Variants of a minibinder against diadenosine hexaphosphate hydrolase

The starting design is a 63-residue minibinder that lays its third strand alongside a strand of diadenosine hexaphosphate hydrolase from Bacillota and leans against a neighbouring helical surface.

Target sequence: MLVRNCAGGVVFSGEKVFLLKNEKDEWVLPKGVLKNGDYPDEVALRRVREETGIQAEIISTAGNTNYEFFSVTRQRPVCNKITWYIMKSLDDKFEINKDENFTDGGYFTIEEALQKITYSQDRSLINCSYSKYCEVENSDAVGF

Starting design: DKEKLEKIMDLLKFTEEEKEEIRKNSDKTRHSIEPTPDGHLKIQIRYLFRGRFKSMFFFLEIQ

A model of the two together, with the target as the first chain:
């Protein structure tokens, strides 16, 4: 089975999460494929910046999602393994990279994002990530 | 065992349609839920849905 390693980010600003819409009308999260010598956290940050224009920082790991499928093109089973990071943006500025074939994007409340997100694994990821993001933010807020 | 699977599916916010298909294929499902010393739950699941194997690994705050 061919394994394809990826990394991506769940990007929060305030109480909102950033989603991208692709050419297939799917709402997804920013991610990219790792190549030889790549580190997952660096790829995740780079792809977030490249796809959304957001300057973000990693505040924690989010978890992993894997899915297996049969690639008609490769005529073999493929497993996508995705490492996810919880990220925070310091402002609400973004610029969707239409050269990467994204057609829409923005920050949504968690409720809106859960209704919009196309894939069930991404829905689980957003829920779990937001819970941990709030935990970290509450710990930092106690210092003020 | 089936009780743990139900808890995992609830915590991961699976829809009833997803749960029904996972229940039907429970012999092909592997899962675990364990508390960690730092107050999280370590959740792992590998399941069959719509003819494809999927897996998730998350740490979730108990509260």
């Amino acid at each position: 089975m061919l394994v394809r390693n990826c990394a991506g980010g769940v990007v929060f600003s305030g109480e909102k999460v950033f989603l991208l819409k692709n050419e297939k009308d799917e709402w997804v999260l920013p991610k990219g494929v790792l190549k030889n010598g790549d580190y997952p956290d660096e790829v995740a940050l780079r792809r977030v910046r490249e796809e959304t224009g957001i300057q973000a920082e990693i505040i924690s790991t989010a978890g992993n999602t894997n899915y297996e499928f049969f690639s008609v093109t490769r005529q073999r089973p493929v497993c996508n393994k995705i490492t996810w990071y919880i990220m925070k943006s310091l402002d609400d500025k973004f610029e969707i990279n239409k050269d990467e074939n994204f057609t829409d994007g923005g920050y949504f409340t968690i409720e809106e994002a859960l209704q919009k997100i196309t894939y069930s694994q991404d829905r689980s990821l957003i829920n779990c990530s937001y819970s941990k993001y709030c935990e970290v933010e509450n710990s930092d807020a106690v210092g003020f | 065992d089936k009780e743990k699977l139900e808890k995992i599916m609830d915590l991961l916010k699976f829809t009833e349609e997803e749960k029904e298909e996972i229940r039907k294929n429970s012999d092909k499902t592997r899962h675990s839920i364990e508390p960690t010393p730092d107050g999280h739950l370590k959740i792992q699941i590998r399941y069959l849905f719509r003819g494809r194997f999927k897996s998730m690994f998350f740490f979730l705050e108990i509260q």

Binder residues 53, 55 and 57 pair backbones with target Glu68, Asn66 and Asn64. The binder's Met56, Phe58 and Leu60 meet the target helix around Ser124 and Cys128, while its Leu12, Lys13 and Glu18 reach the stretch from Ser120 to Asn127. All structures and outcomes here are computed, with no experimental confirmation. Each design edits the binder that is the running best at the time.

1. The glutamate 18 to glutamine edit is predicted to leave the binder less able to bind the target. Glu18, on the second helix, forms a salt bridge with target Arg123 and a hydrogen bond with Ser120. The variant cannot be placed reliably, but glutamine keeps the shape without the charge, so the salt bridge is the likely loss.

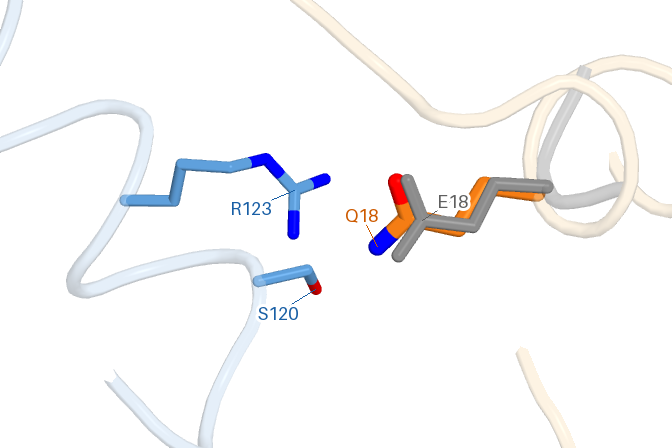
Glutamate 18 (gray) to glutamine (orange), laid onto the earlier pose, with target Ser120 and Arg123 in blue. Throughout, dashed lines are the polar contacts of just the one model drawn; a bond that most other predictions lack is treated as absent in the text.

2. With lysine 13 to glutamate and phenylalanine 58 to methionine, the modelled binder engages the target less strongly than the running best. Loop residue Lys13 touches target Arg123 and Asn127, and Phe58 covers target Gly63, Ser124, Leu125 and Cys128. No dependable arrangement emerges for the variant, and neither edit can be blamed alone.

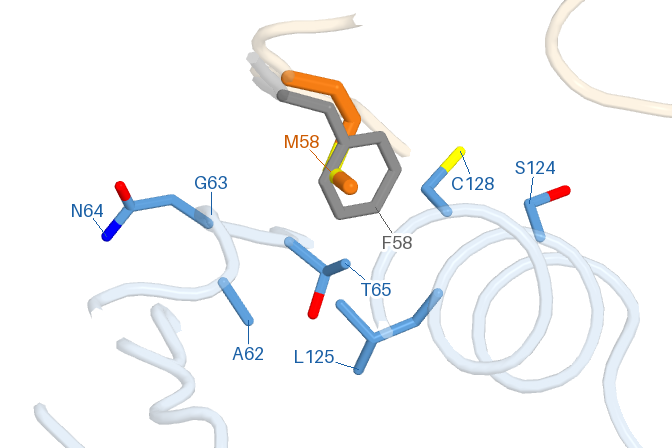
Phenylalanine 58 to methionine, with target Gly63, Ser124, Leu125 and Cys128.

3. Modelling suggests that, on changing glutamate 61 to lysine, the binder gains affinity. Glu61, in the terminal loop, holds a negative charge close to target Glu135. Lysine still lies against Glu135 and adds a backbone hydrogen bond to target Ser131. Relief of charge repulsion probably explains the gain, and the edit is kept.

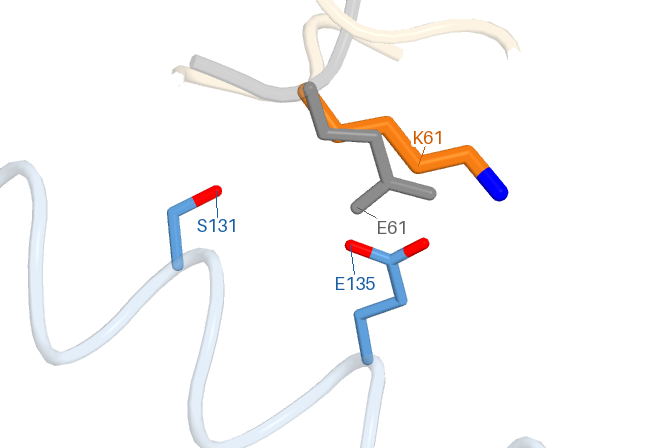
Glutamate 61 to lysine, with target Ser131 and Glu135.

4. If the binder acquires phenylalanine 57 to glutamine, the complex is expected to be more stable. Both residues pair backbones with target Asn64, and binder Lys54 picks up a contact with target Tyr67 that comes and goes between designs. A polar side chain may suit this strand position, though the contacts do not show why. The edit is carried forward.

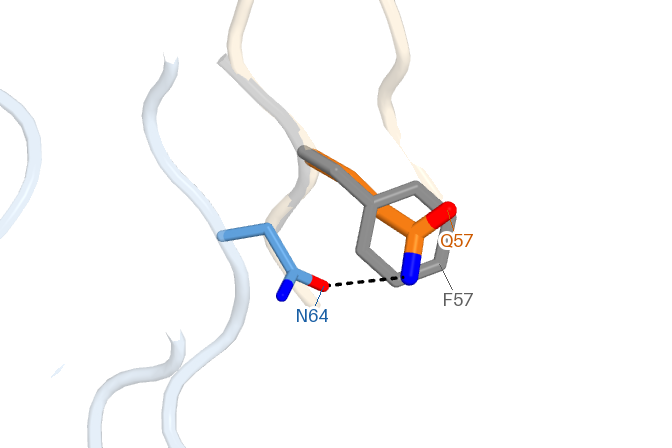
Phenylalanine 57 to glutamine, beside target Asn64.

5. After glutamine 57 to aspartate, the binder is predicted to hold the target more loosely than the running best. Pairing with target Asn64 survives, and binder Phe58 even gains contact with target Gly63. Aspartate's poor fit to strand geometry is a possible cause, as is its charge. Gln57 stays.

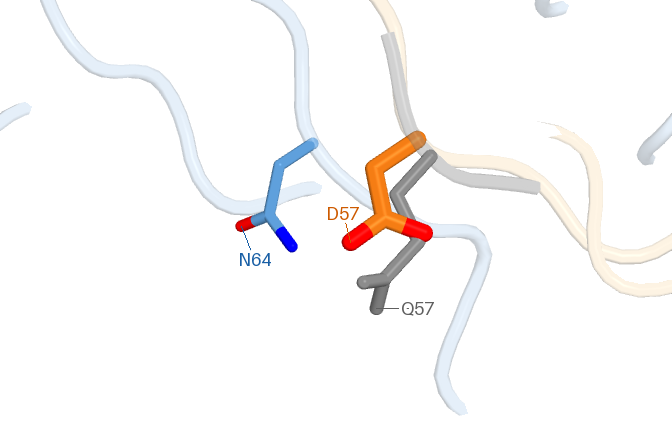
Glutamine 57 to aspartate, beside target Asn64.

6. Lysine 54 to glutamine is expected to leave the binder about as able to bind. This third-strand lysine rests against target Tyr67 and Gln121, whereas glutamine reaches only Gln121. Neither the charge nor the tyrosine contact seems essential, and the running best stands.

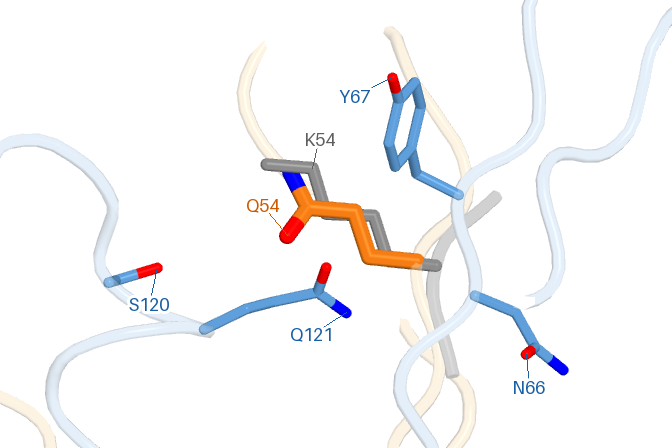
Lysine 54 to glutamine, with target Tyr67 and Gln121.

7. The design with serine 55 to glutamine and glutamine 57 to threonine is computed to engage the target about as strongly as the running best. Serine's side-chain hydrogen bond to target Asn66 gives way to simple contact, but both positions keep their backbone bonds, which may be what matters most here. Neither edit is kept.

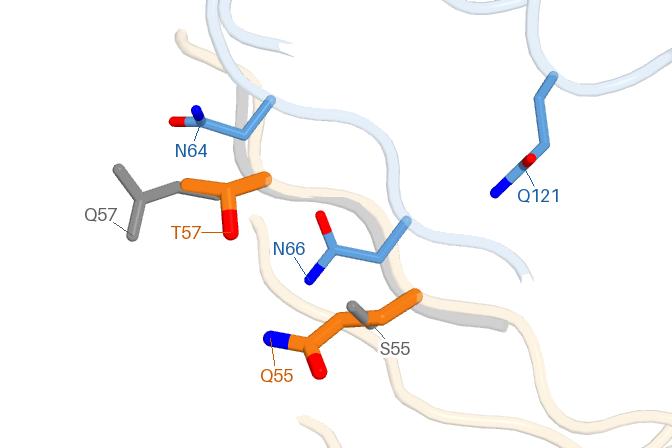
Serine 55 to glutamine and glutamine 57 to threonine, with target Asn64, Asn66 and Gln121.

8. Modelling suggests that leucine 12 to threonine costs the binder a great deal of affinity. Leu12, on the first helix, nestles against target Ser124 and makes a backbone hydrogen bond to it. Threonine keeps only the bond. Being shorter, more polar and less at home in a helix, it probably cannot fill the same space.

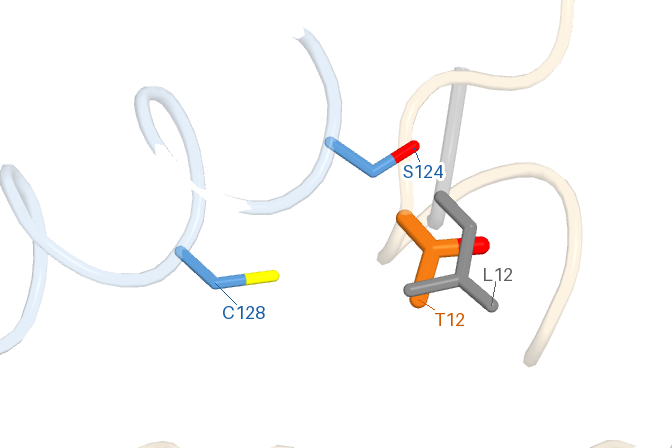
Leucine 12 to threonine, with target Ser124 and Cys128.

9. With phenylalanine 53 to asparagine, the predicted complex is about as stable as before. Backbone pairing with target Glu68 persists, and asparagine adds a hydrogen bond and closer contact with that residue. The new bond may only replace one made to water. The running best keeps Phe53.

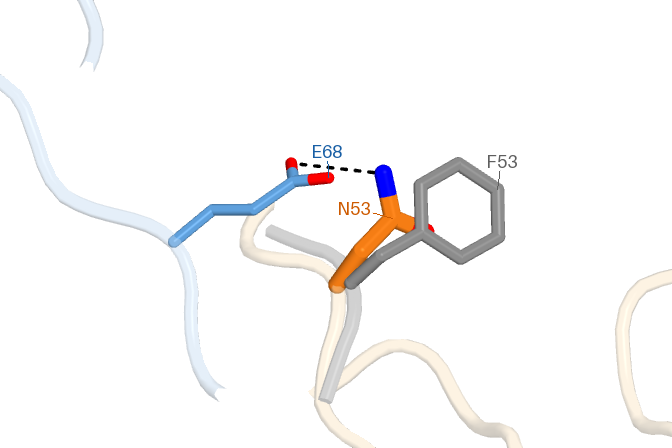
Phenylalanine 53 to asparagine, beside target Glu68.

10. After phenylalanine 58 to leucine, the modelled binder holds the target far more tightly than the running best. Leucine gives up the ring's contact with target Thr65 but retains Ser124, Leu125 and Cys128. Binder Met56 now reaches Thr65, His40 meets target Lys132, and Lys61 regains its backbone bond to target Ser131. The smaller hydrophobic side chain seems to let the surfaces settle together, and this becomes the running best.

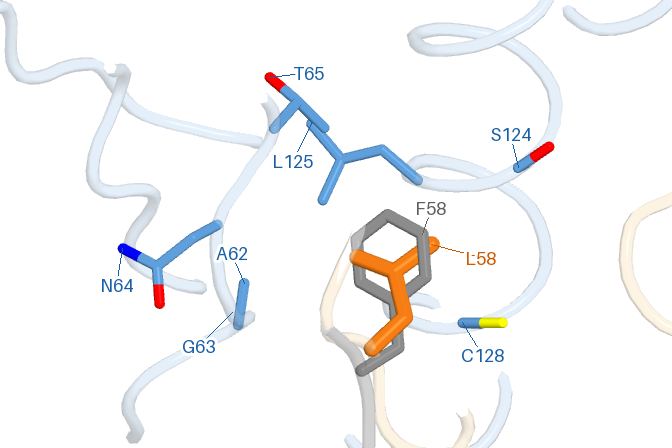
Phenylalanine 58 to leucine, with target Thr65, Ser124, Leu125 and Cys128.

11. Phenylalanine 53 to asparagine, now alongside Leu58, is predicted to leave binding much as it is. Asparagine again adds hydrogen bonding to target Glu68 while preserving the strand pairing, which suggests that the backbone does the work at this position. The edit is not kept.

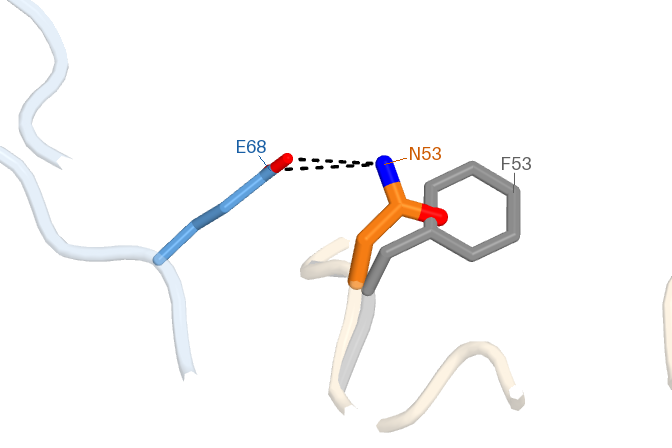
Phenylalanine 53 to asparagine, with target Glu68.

12. The leucine 12 to serine variant is computed to engage the target far less strongly than the running best. Its placement is too uncertain to read contacts from. Serine removes most of the nonpolar bulk that Leu12 sets against target Ser124, so the cause is plausibly the same as with threonine.

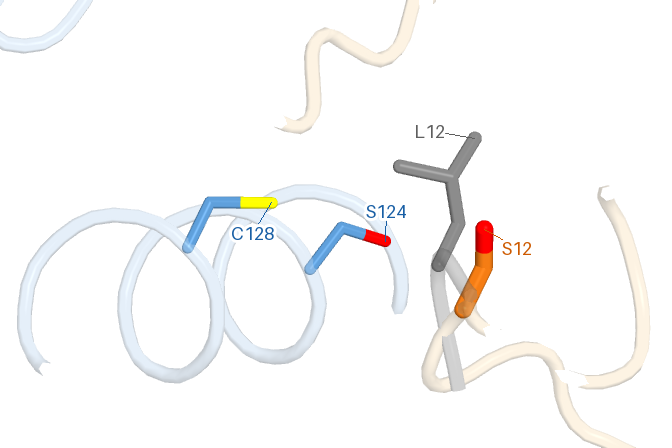
Leucine 12 to serine, laid onto the earlier pose, with target Ser124 and Cys128.

13. Modelling suggests that, with glutamate 18 to glutamine in this newer background, the binder loses affinity. Glutamine hydrogen-bonds to target Ser120 but forfeits the salt bridge with Arg123, and binder Phe14 slips off Ser120. A neutral hydrogen bond appears to be a poor substitute for the charge pair.

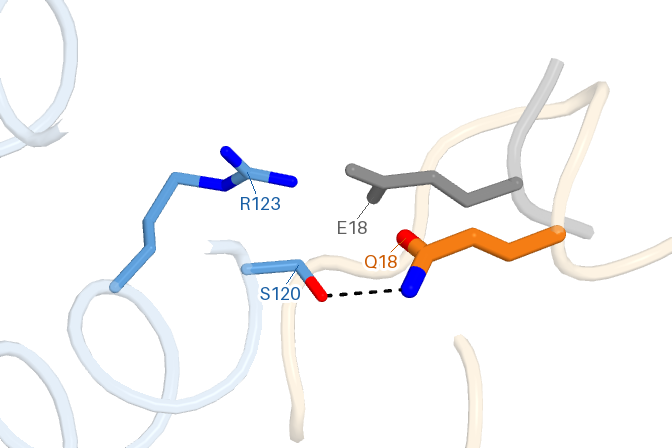
Glutamate 18 to glutamine, with target Ser120 and Arg123.

14. If the binder acquires leucine 12 to asparagine, the complex is expected to be far less stable. Asparagine preserves both kinds of contact with target Ser124, although binder Lys61 loses its hold on target Ser131. Since asparagine approaches leucine in size, the position probably needs hydrophobic character, perhaps also to support the binder's own helix.

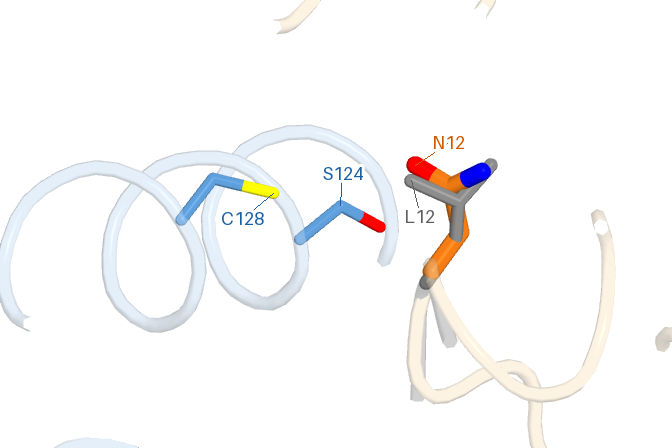
Leucine 12 to asparagine, with target Ser124 and Cys128.

15. After histidine 40 to threonine and leucine 58 to glutamine, the binder is predicted to hold on far more loosely than the running best. On the second strand, threonine loses histidine's contacts with target Lys132 and Glu135. Gln58 abandons target Ser124, Leu125 and Cys128 to hydrogen-bond with Lys132 and the Ala62 backbone. Vacating that largely nonpolar patch looks costly, but the two edits cannot be separated.

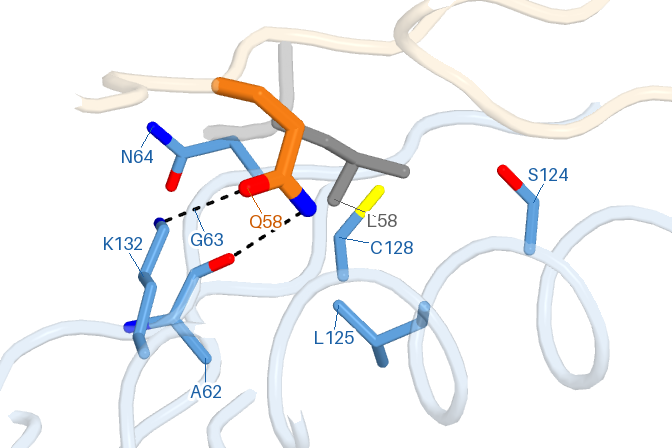
Leucine 58 to glutamine, with target Ala62, Ser124, Leu125, Cys128 and Lys132.

16. Lysine 13 to leucine with histidine 40 to phenylalanine is expected to leave the binder better able to bind. Leu13 keeps the contacts with target Arg123 and Asn127 and also reaches Leu114. Phe40 lies against target Lys132 and Glu135, giving up histidine's hydrogen bond, while binder Lys61 loses a salt bridge to Glu135. Added nonpolar contact may outweigh those losses. Neither edit is tested alone, and both are carried forward.

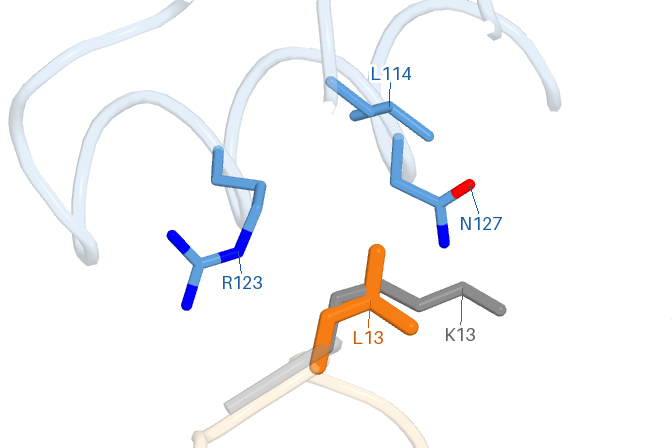
Lysine 13 to leucine, with target Leu114, Arg123 and Asn127.

17. The leucine 60 to methionine variant is computed to engage the target about as strongly as the running best. Either side chain touches target Cys128 from the third strand, so the two seem interchangeable there. New contacts from binder Leu11 to target Asn127 and binder Phe59 to target Gly63 bring no evident benefit, and Leu60 stays.

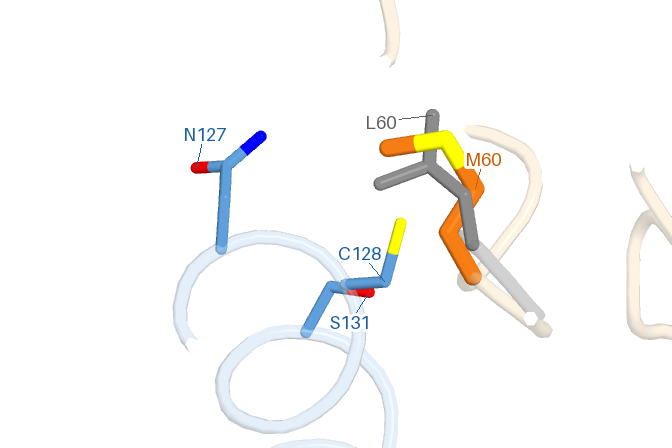
Leucine 60 to methionine, with target Asn127, Cys128 and Ser131.

18. Modelling suggests that, with leucine 13 to isoleucine, the binder retains its affinity. Isoleucine still meets target Leu114 and Asn127, leans on Arg123, and shifts its backbone bond to Ser124. Binder Glu18 loses its salt bridge without apparent penalty, so either the new packing compensates or that bridge is only part of glutamate's value. The running best is unchanged.

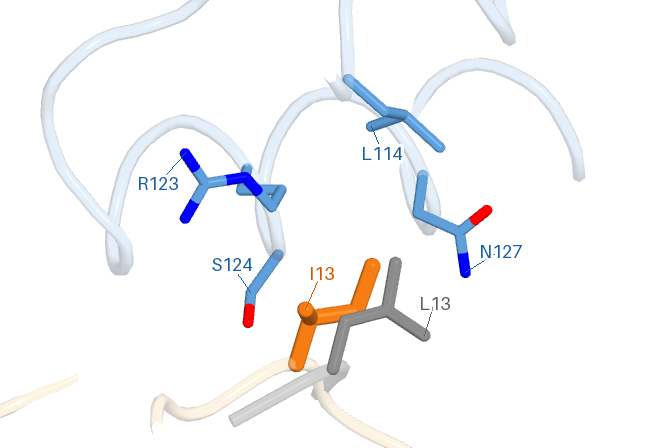
Leucine 13 to isoleucine, with target Leu114, Arg123, Ser124 and Asn127.

19. With arginine 50 to glutamate, the complex is expected to be about as stable as before. Neither residue makes lasting contact with the target from this loop, which probably explains why reversing the charge matters so little. The edit is not kept.

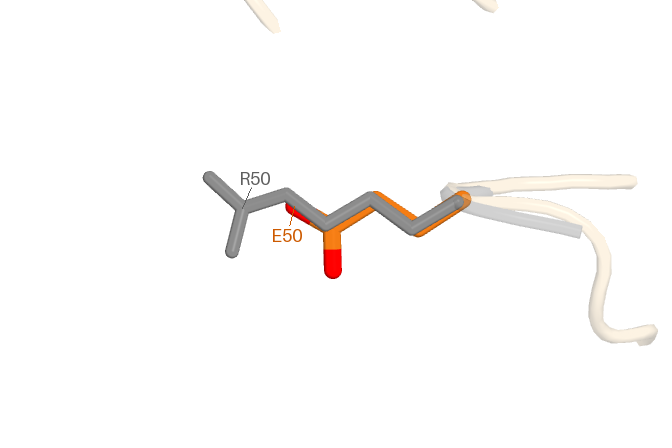
Arginine 50 to glutamate, with no target residue near enough to draw.

The best overall is design 16, predicted to bind far better than the start and with a confidently modelled interface. It carries lysine 13 to leucine, histidine 40 to phenylalanine, phenylalanine 57 to glutamine, phenylalanine 58 to leucine and glutamate 61 to lysine.

Final design: DKEKLEKIMDLLLFTEEEKEEIRKNSDKTRHSIEPTPDGFLKIQIRYLFRGRFKSMQLFLKIQ

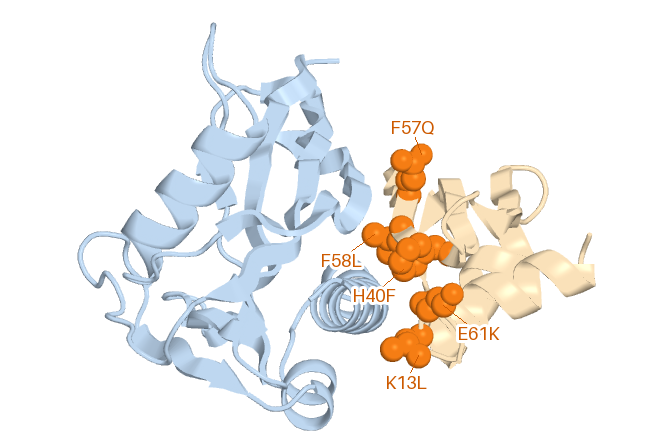
The final complex, with the target pale blue, the binder pale orange and side chains that differ from the start as orange spheres.

The predictions favor a binder that pairs a strand with target Asn64 to Glu68 and sets well-fitted hydrophobic side chains against the adjacent helix. Binder positions 12 and 58 stand out. Leucine at 12, against target Ser124, far outperforms every polar replacement tried, and leucine at 58 suits the patch around target Leu125 and Cys128 much better than phenylalanine. Nonpolar residues at 13 and 40 are favored as a pair, with leucine or isoleucine serving at 13, and position 60 accepts leucine or methionine.

Around that core, the predictions favor complementary charges: glutamate at binder position 18 near target Arg123, and lysine at 61 near target Glu135. Binder positions 53 to 55 tolerate the polar substitutions tried, and 57 does well with glutamine. The things to avoid are polar residues at 12 and probably 58, an acid at 61, aspartate or phenylalanine at 57, and loss of the charge at 18.